# Single changes to a nanobody against a plasmid stabilization system protein

The target was a plasmid stabilization system protein from Hyphomicrobiales.

Target sequence, possibly a single domain: MTKVTLSREAIEDLVRIGDYIFPSNPVRADTFVTELESKCLQLAKMPLAFSKVPHSSAAHIRRRPHGSYLIFYEILDAELVVLRILHGAQDYESILFPDD

Starting nanobody, numbered sequentially along the chain: QVQLQESGGGLVQAGGSLRLSCAASGRTDSIYAMGWYRQAPGKEREFVATIILWRLTRYADSVKGRFTISRDNAKNTVYLQMNSLKPEDTAVYYCAAALEAVLNRISQPSEYNYWGQGTQVTVSS

Predicted starting complex, target first:
């Protein structure tokens, strides 16, 4: 089965998402972060199921929506790496593709 | 280098509770998951529970609903609260730490880079 790794940045994104929800709904913070993790795990069974990000320097990054969030990942050899988990309203292209 | 030190083991009657602690020291800023394994005499080492950060938890089926793993972020200490203990829970409990969050392999002992020396838990009937 394809190895599914969360990048350091993706783990920090999950913490941030959970921390954002926690003050108003601590139970939902836990359940929503768990849903996001489950969606990352599912990618191992369908790594090519979701569209690539349309960007000239991002040939291999794909995005999977879940609620208002997007799971950005790439496939390298026998490994799937979740790069970021970002809100769809963010300027995620600047985060994923910073200026040279 | 990361060093792990377990504490809190001991003898308890069936139905009782114990709380295990695992303190991490050294280069702890790179740890993403900490967990517990146990080994009874004559048996293979068995996954018990793991926590990725302070939110993502996994449990072996045999302990779900009875054991709770938690983490003290400020002190790099992980706890295992063990309730409703059974004689079958008797084992040496090992703390382990992982440097990567490999989601579909996090219950495998090979994914853990550092191990404690173990603490004995004995549950009498």

All structures and outcomes here were computed rather than measured, and real binding may differ.

## Mutant 1: A101→V

The predicted consequence of A101→V for complex formation was a large gain. In the binder's CDR3 loop, A101 had formed a backbone hydrogen bond with target L6 and rested against target I11. Valine kept both interactions, while neighbouring binder E100 came into contact with target T5 and drew close to the like-charged target E79.

Valine is more hydrophobic than alanine and favors an extended backbone, so it may have fitted better against target I11 while steadying the pairing with the target's strand. This mutant became the incumbent, the design on which further changes were made.

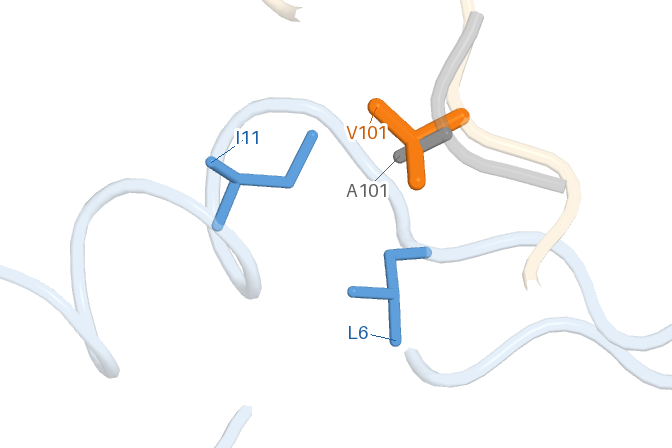
A101→V beside target L6 and I11, with the old side chain in gray, the new one in orange and target residues in blue. Here and below, any dashes link polar atoms that lie close in one sampled model; the text follows the consensus of the predictions, so the two can differ.

## Mutant 2: N104→Y

The N104→Y variant lost a great deal of predicted affinity. The CDR3 asparagine had hydrogen-bonded to the backbone of target T2 and V4 while lying against target K3 and V4. With tyrosine, the binder could not be placed reliably. A small amide can both donate and accept hydrogen bonds along a strand, an arrangement that a bulky ring probably could not reproduce. N104 stayed.

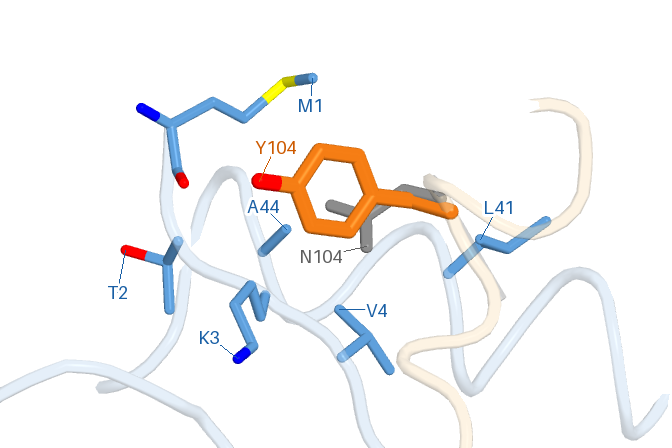
N104→Y, laid onto the earlier design's pose, with target T2, K3, V4 and L41.

## Mutant 3: L103→I

Owing to L103→I, the modelled complex weakened. This CDR3 leucine had paired its backbone with target V4 and set its side chain among target L6, E37 and L41. Isoleucine preserved all of that and also leaned on target V4, while binder R105 gained a hydrogen bond to the backbone of target M1.

The contacts did not explain the loss, although branching closer to the backbone may have suited the site less well. The incumbent kept leucine.

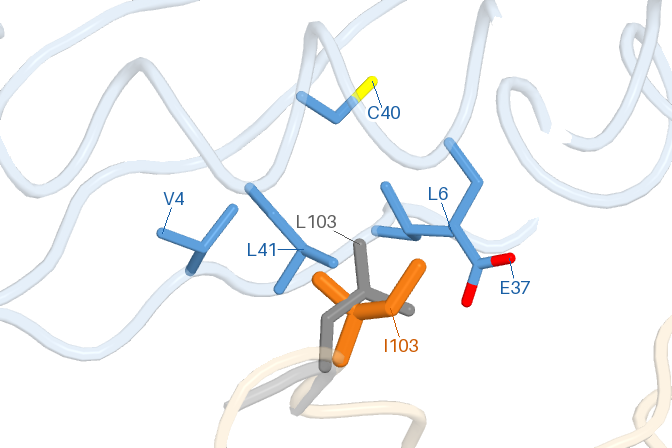
L103→I among target V4, L6, E37, C40 and L41.

## Mutant 4: L56→I

With L56→I swapped in, the binder was expected to bind much like the incumbent. In CDR2, L56 had touched target L14 and V33, and isoleucine reached both of these as well as target E37. Either isomer apparently covered this hydrophobic patch on the target's helices adequately. The change was not carried forward.

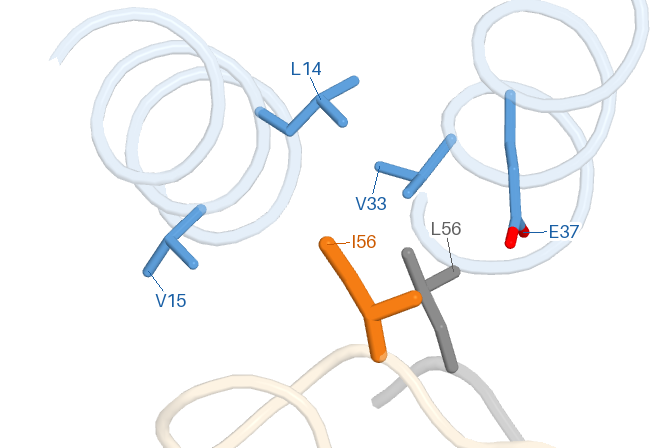
L56→I near target L14, V15, V33 and E37.

## Mutant 5: Y32→L

Against the incumbent, the Y32→L variant won on predicted affinity. The CDR1 tyrosine had lain against target R8 and I11 and hydrogen-bonded to that arginine. Leucine kept the packing but gave up the bond, and a backbone hydrogen bond appeared between binder D29 and target R8.

An aliphatic side chain suits both an isoleucine and the hydrocarbon stem of an arginine, and its smaller size may have let the loop settle differently. L32 joined V101 in the incumbent.

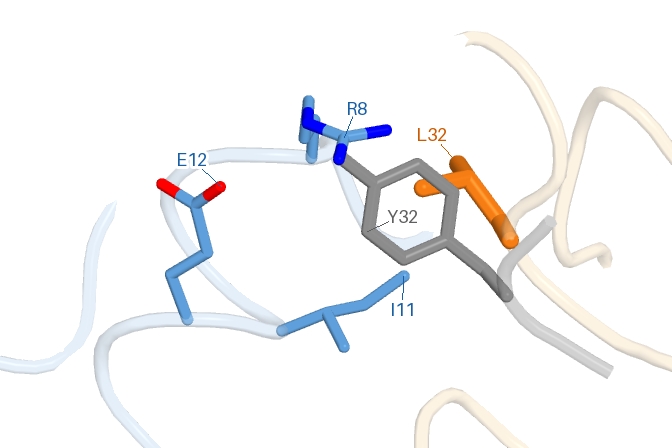
Y32→L beside target R8, I11 and E12.

## Mutant 6: L56→I with L32 present

Repeating L56→I on the new incumbent made no appreciable difference to predicted complex formation. Here leucine had contacted only target L14, whereas isoleucine touched target V33 too. Once again, a longer list of neighbours did not amount to a better design, and L56 remained.

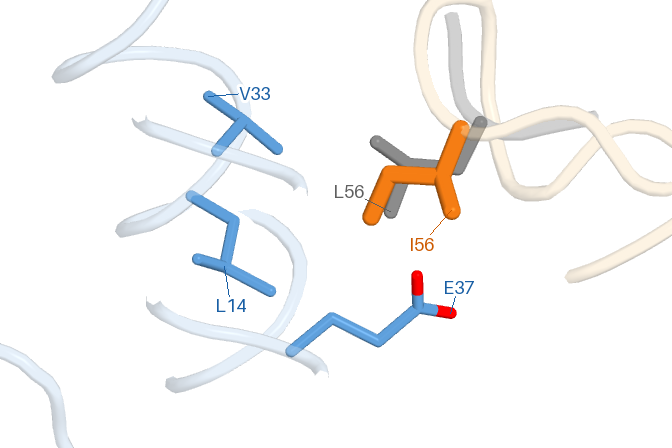
L56→I with target L14, V33 and E37.

## Mutant 7: V102→Q

The V102→Q variant suffered a steep drop in computed affinity. Both valine and glutamine lay against target K3, so the contacts offered no explanation. Position 102, however, sat between the CDR3 residues that paired with the backbone of target L6 and V4. A β-branched valine may have held this stretch extended better than a flexible glutamine could. The change was discarded.

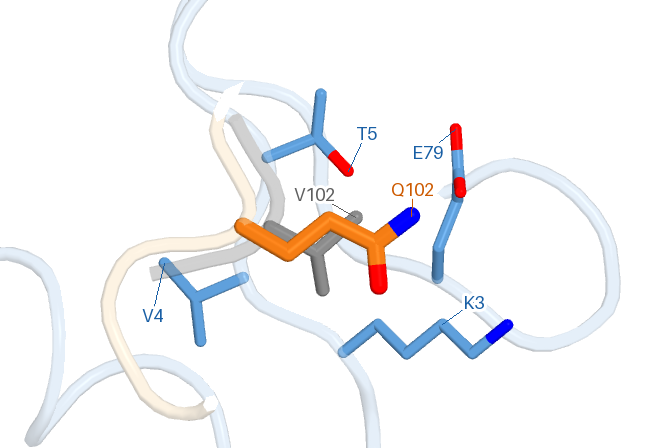
V102→Q near target K3, V4, T5 and E79.

## Mutant 8: V102→Y

As a result of V102→Y, the predicted complex became far weaker. Where valine had rested on target K3, the tyrosine mutant gave no trustworthy binding arrangement from which to read contacts. Tyrosine is also comfortable in strands, so backbone preference alone seemed insufficient. Taken with glutamine, it suggested that this position needed a compact side chain. V102 was retained.

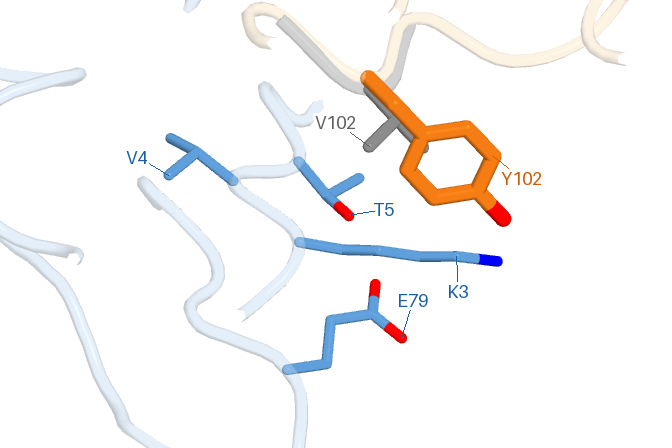
V102→Y alongside target K3, V4, T5 and E79.

## Mutant 9: N104→W

Swapping in N104→W left a much weaker binder in the prediction. Asparagine had bonded to the backbone of target T2 and V4 and nestled against target K3, V4 and L41. The tryptophan mutant's position on the target was too uncertain to interpret. As with tyrosine, the likely causes were added bulk and loss of the amide, which these mutants could not separate. Asparagine stayed in place.

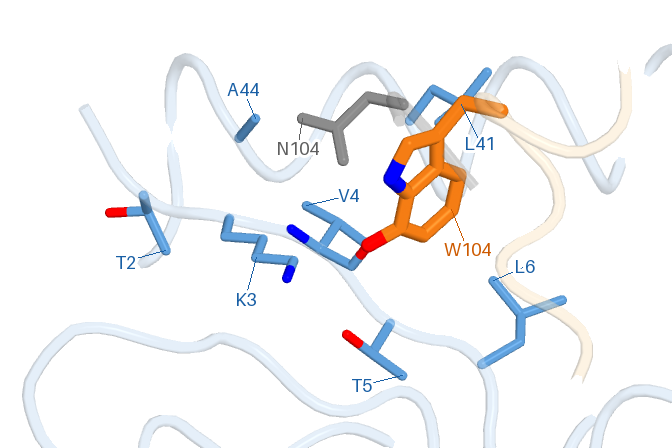
N104→W with target T2 through L6, L41 and A44.

## Mutant 10: R105→W

Compared with the incumbent, the R105→W variant lost on modelled affinity. This CDR3 arginine had touched target K3, bringing like charges close together. Tryptophan kept the contact without the charge, and binder V101 gained packing against target L6.

Both differences looked favorable, so the contacts left the loss unexplained. Perhaps a flexible, polar side chain suited this spot better than a large ring. The incumbent kept R105.

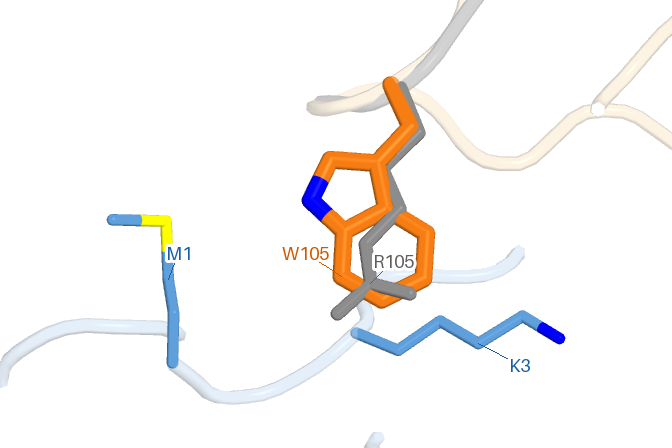
R105→W next to target M1 and K3.

## Mutant 11: R58→H

For R58→H, the computed effect on complex formation was a gain. In CDR2, R58 had formed a salt bridge with target E37. Histidine replaced it with a hydrogen bond to the same glutamate, and binder V101 came to rest against target L6.

A salt bridge need not beat a hydrogen bond, since fixing a long, charged side chain costs both mobility and hydration. Histidine may have engaged the glutamate more cheaply. H58 was carried forward with L32 and V101.

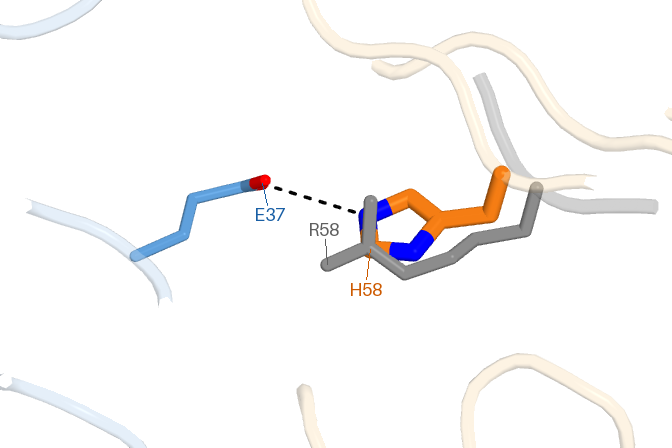
R58→H beside target E37.

## Mutant 12: R55→G

The R55→G variant was predicted to lose affinity. This CDR2 arginine had stretched across target V15 and G18 and formed salt bridges with target D19 and D30. Glycine made no lasting contact. Elsewhere, binder L32 lost touch with target I11, binder L53 with target V15, and binder L56 with target V33.

Arginine's stem and charged tip matched this surface chemically, and the wider losses suggested that it also helped seat the binder. Glycine's flexibility may have contributed too. R55 stayed.

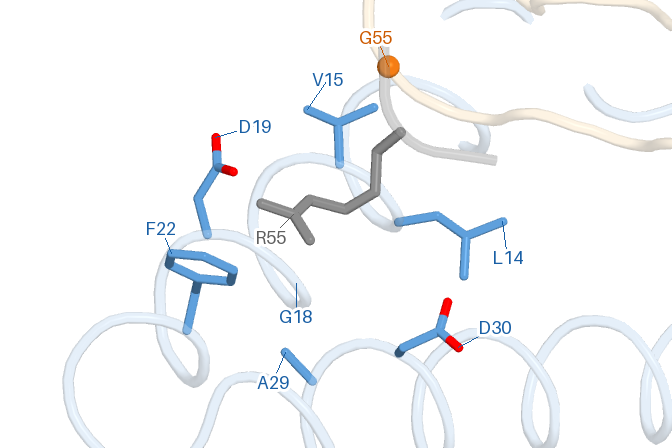
R55→G with target residues including V15, G18, D19 and D30.

## Mutant 13: L56→W

Because of L56→W, the complex was expected to weaken. Leucine had contacted target L14, V33 and E37. Tryptophan kept the first two, left the glutamate and spread onto target I11 and V15. Meanwhile, binder L53 lost its contact with target V15, and binder R55 lost both its contact with target G18 and its salt bridge to target D30.

The large ring seemed to gain its footing at its neighbours' expense, and the change was dropped.

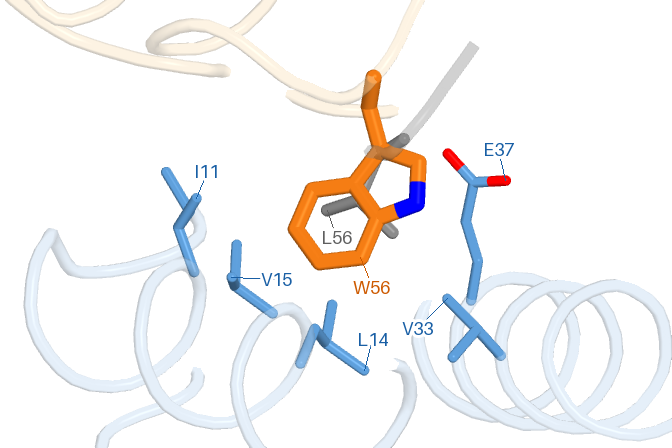
L56→W among target I11, L14, V15, V33 and E37.

## Mutant 14: L32→Y

With L32→Y restoring the original residue, predicted binding was about the same as the incumbent's. Tyrosine kept leucine's contacts with target R8 and I11, and it both touched and hydrogen-bonded to target E12. The backbone hydrogen bond between binder D29 and target R8 disappeared, possibly offsetting that gain.

Leucine's earlier advantage thus did not recur with H58 present, which could reflect either context or variation between predictions. L32 was kept.

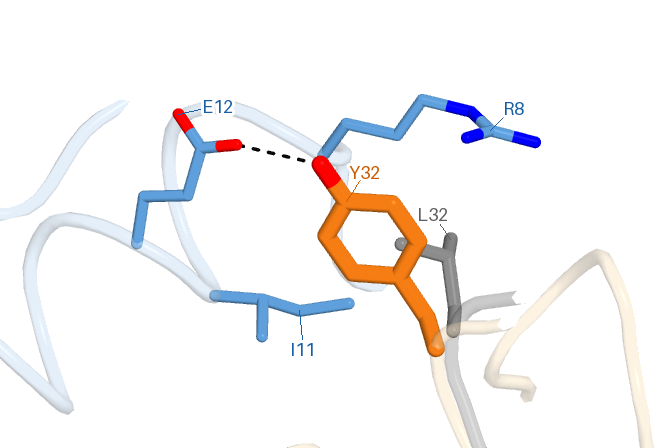
L32→Y near target R8, I11 and E12.

## Mutant 15: I31→Y

Set against the incumbent, the I31→Y variant roughly tied on predicted affinity. Both side chains at this CDR1 position only grazed target R8, although binder S30 gained a backbone hydrogen bond to that arginine. The position probably lay too far out for its side chain to matter much, and I31 remained.

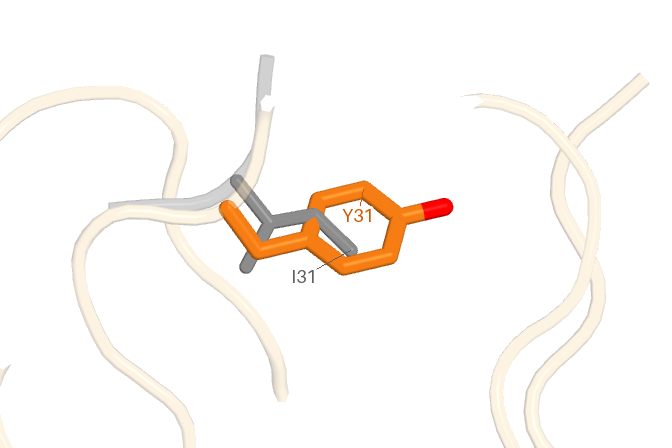
I31→Y, with no target residue close enough to be drawn.

## Mutant 16: S30→E

S30→E had essentially no consequence for modelled complex formation. The CDR1 serine had merely brushed target R8, and glutamate formed a backbone hydrogen bond with it. An acid near an arginine might suggest a salt bridge, but none appeared, and the new charge may have stayed largely in solvent. The change was not adopted.

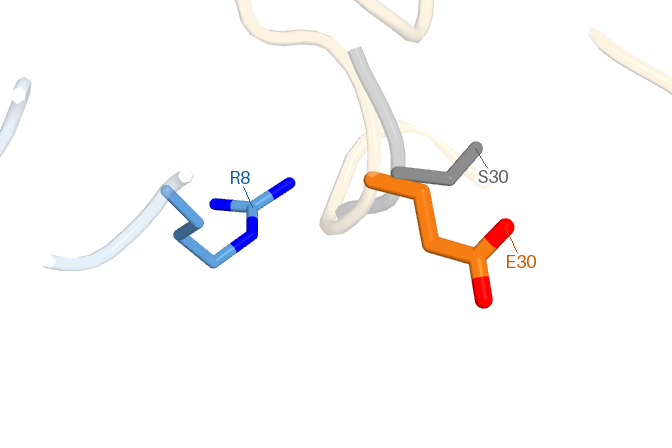
S30→E next to target R8.

## Mutant 17: L56→I with L32 and H58 present

The L56→I variant again kept about the same predicted affinity. Leucine had touched target L14, V33 and E37, while isoleucine contacted only the first two. Having tied earlier when it gained the glutamate contact, it now tied on losing it, which suggested that this contact mattered little. The incumbent was unchanged.

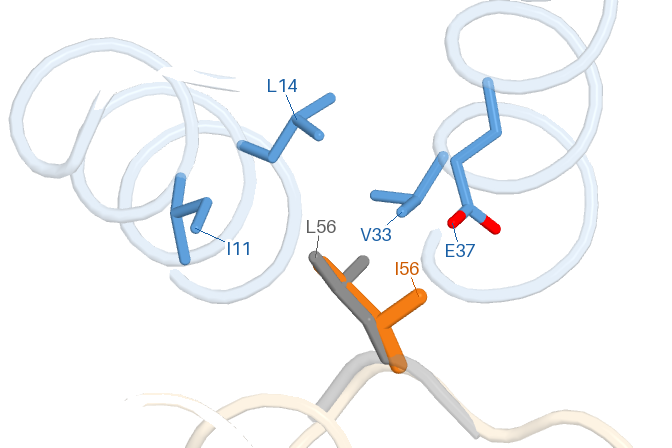
L56→I with target I11, L14, V33 and E37.

## The final design

The best design was mutant 11, which combined A101→V, Y32→L and R58→H. Its interface was confidently modelled, and its predicted binding was far better than that of the starting nanobody.

Final sequence: QVQLQESGGGLVQAGGSLRLSCAASGRTDSILAMGWYRQAPGKEREFVATIILWRLTHYADSVKGRFTISRDNAKNTVYLQMNSLKPEDTAVYYCAAALEVVLNRISQPSEYNYWGQGTQVTVSS

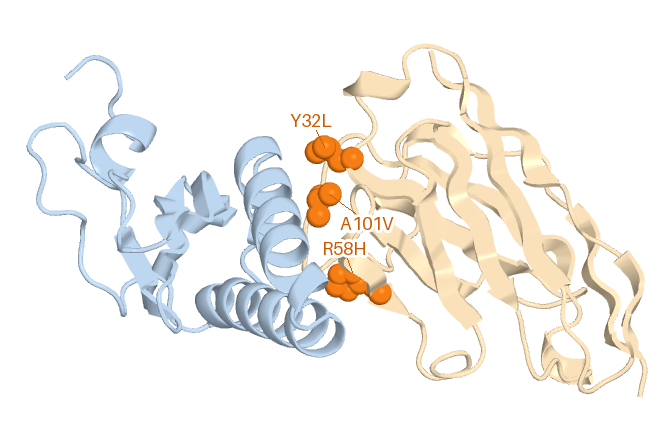
The whole final complex, with the target in pale blue, the binder in pale orange and the side chains that differ from the start as orange spheres.

## What this target wanted from a binder

Along the target's N-terminal strand, the predictions favored a CDR3 whose backbone paired with target L6 and V4 through binder positions 101 and 103. They preferred valine to alanine at 101, a compact valine at 102, leucine to isoleucine at 103, and an asparagine at 104 that could bond to the target's backbone.

On the helices, they favored a CDR2 with hydrophobic I52, L53 and W54 covering target I11 and V15, although these binder residues were never varied. Binder R55 paired with the acidic target D19 and D30, a medium aliphatic residue at binder position 56 covered target L14 and V33, and binder H58 hydrogen-bonded to target E37. CDR1 was more tolerant: leucine at 32 matched or beat tyrosine against target R8 and I11, and the changes at binder positions 30 and 31 were neutral.

The predictions argued most strongly against aromatic rings at binder positions 102 and 104 and glutamine at 102. They also disfavored tryptophan at 56 or 105 and glycine at 55. Extra contacts alone were a poor guide to predicted affinity, especially when a bulky residue gained them while its neighbours lost theirs.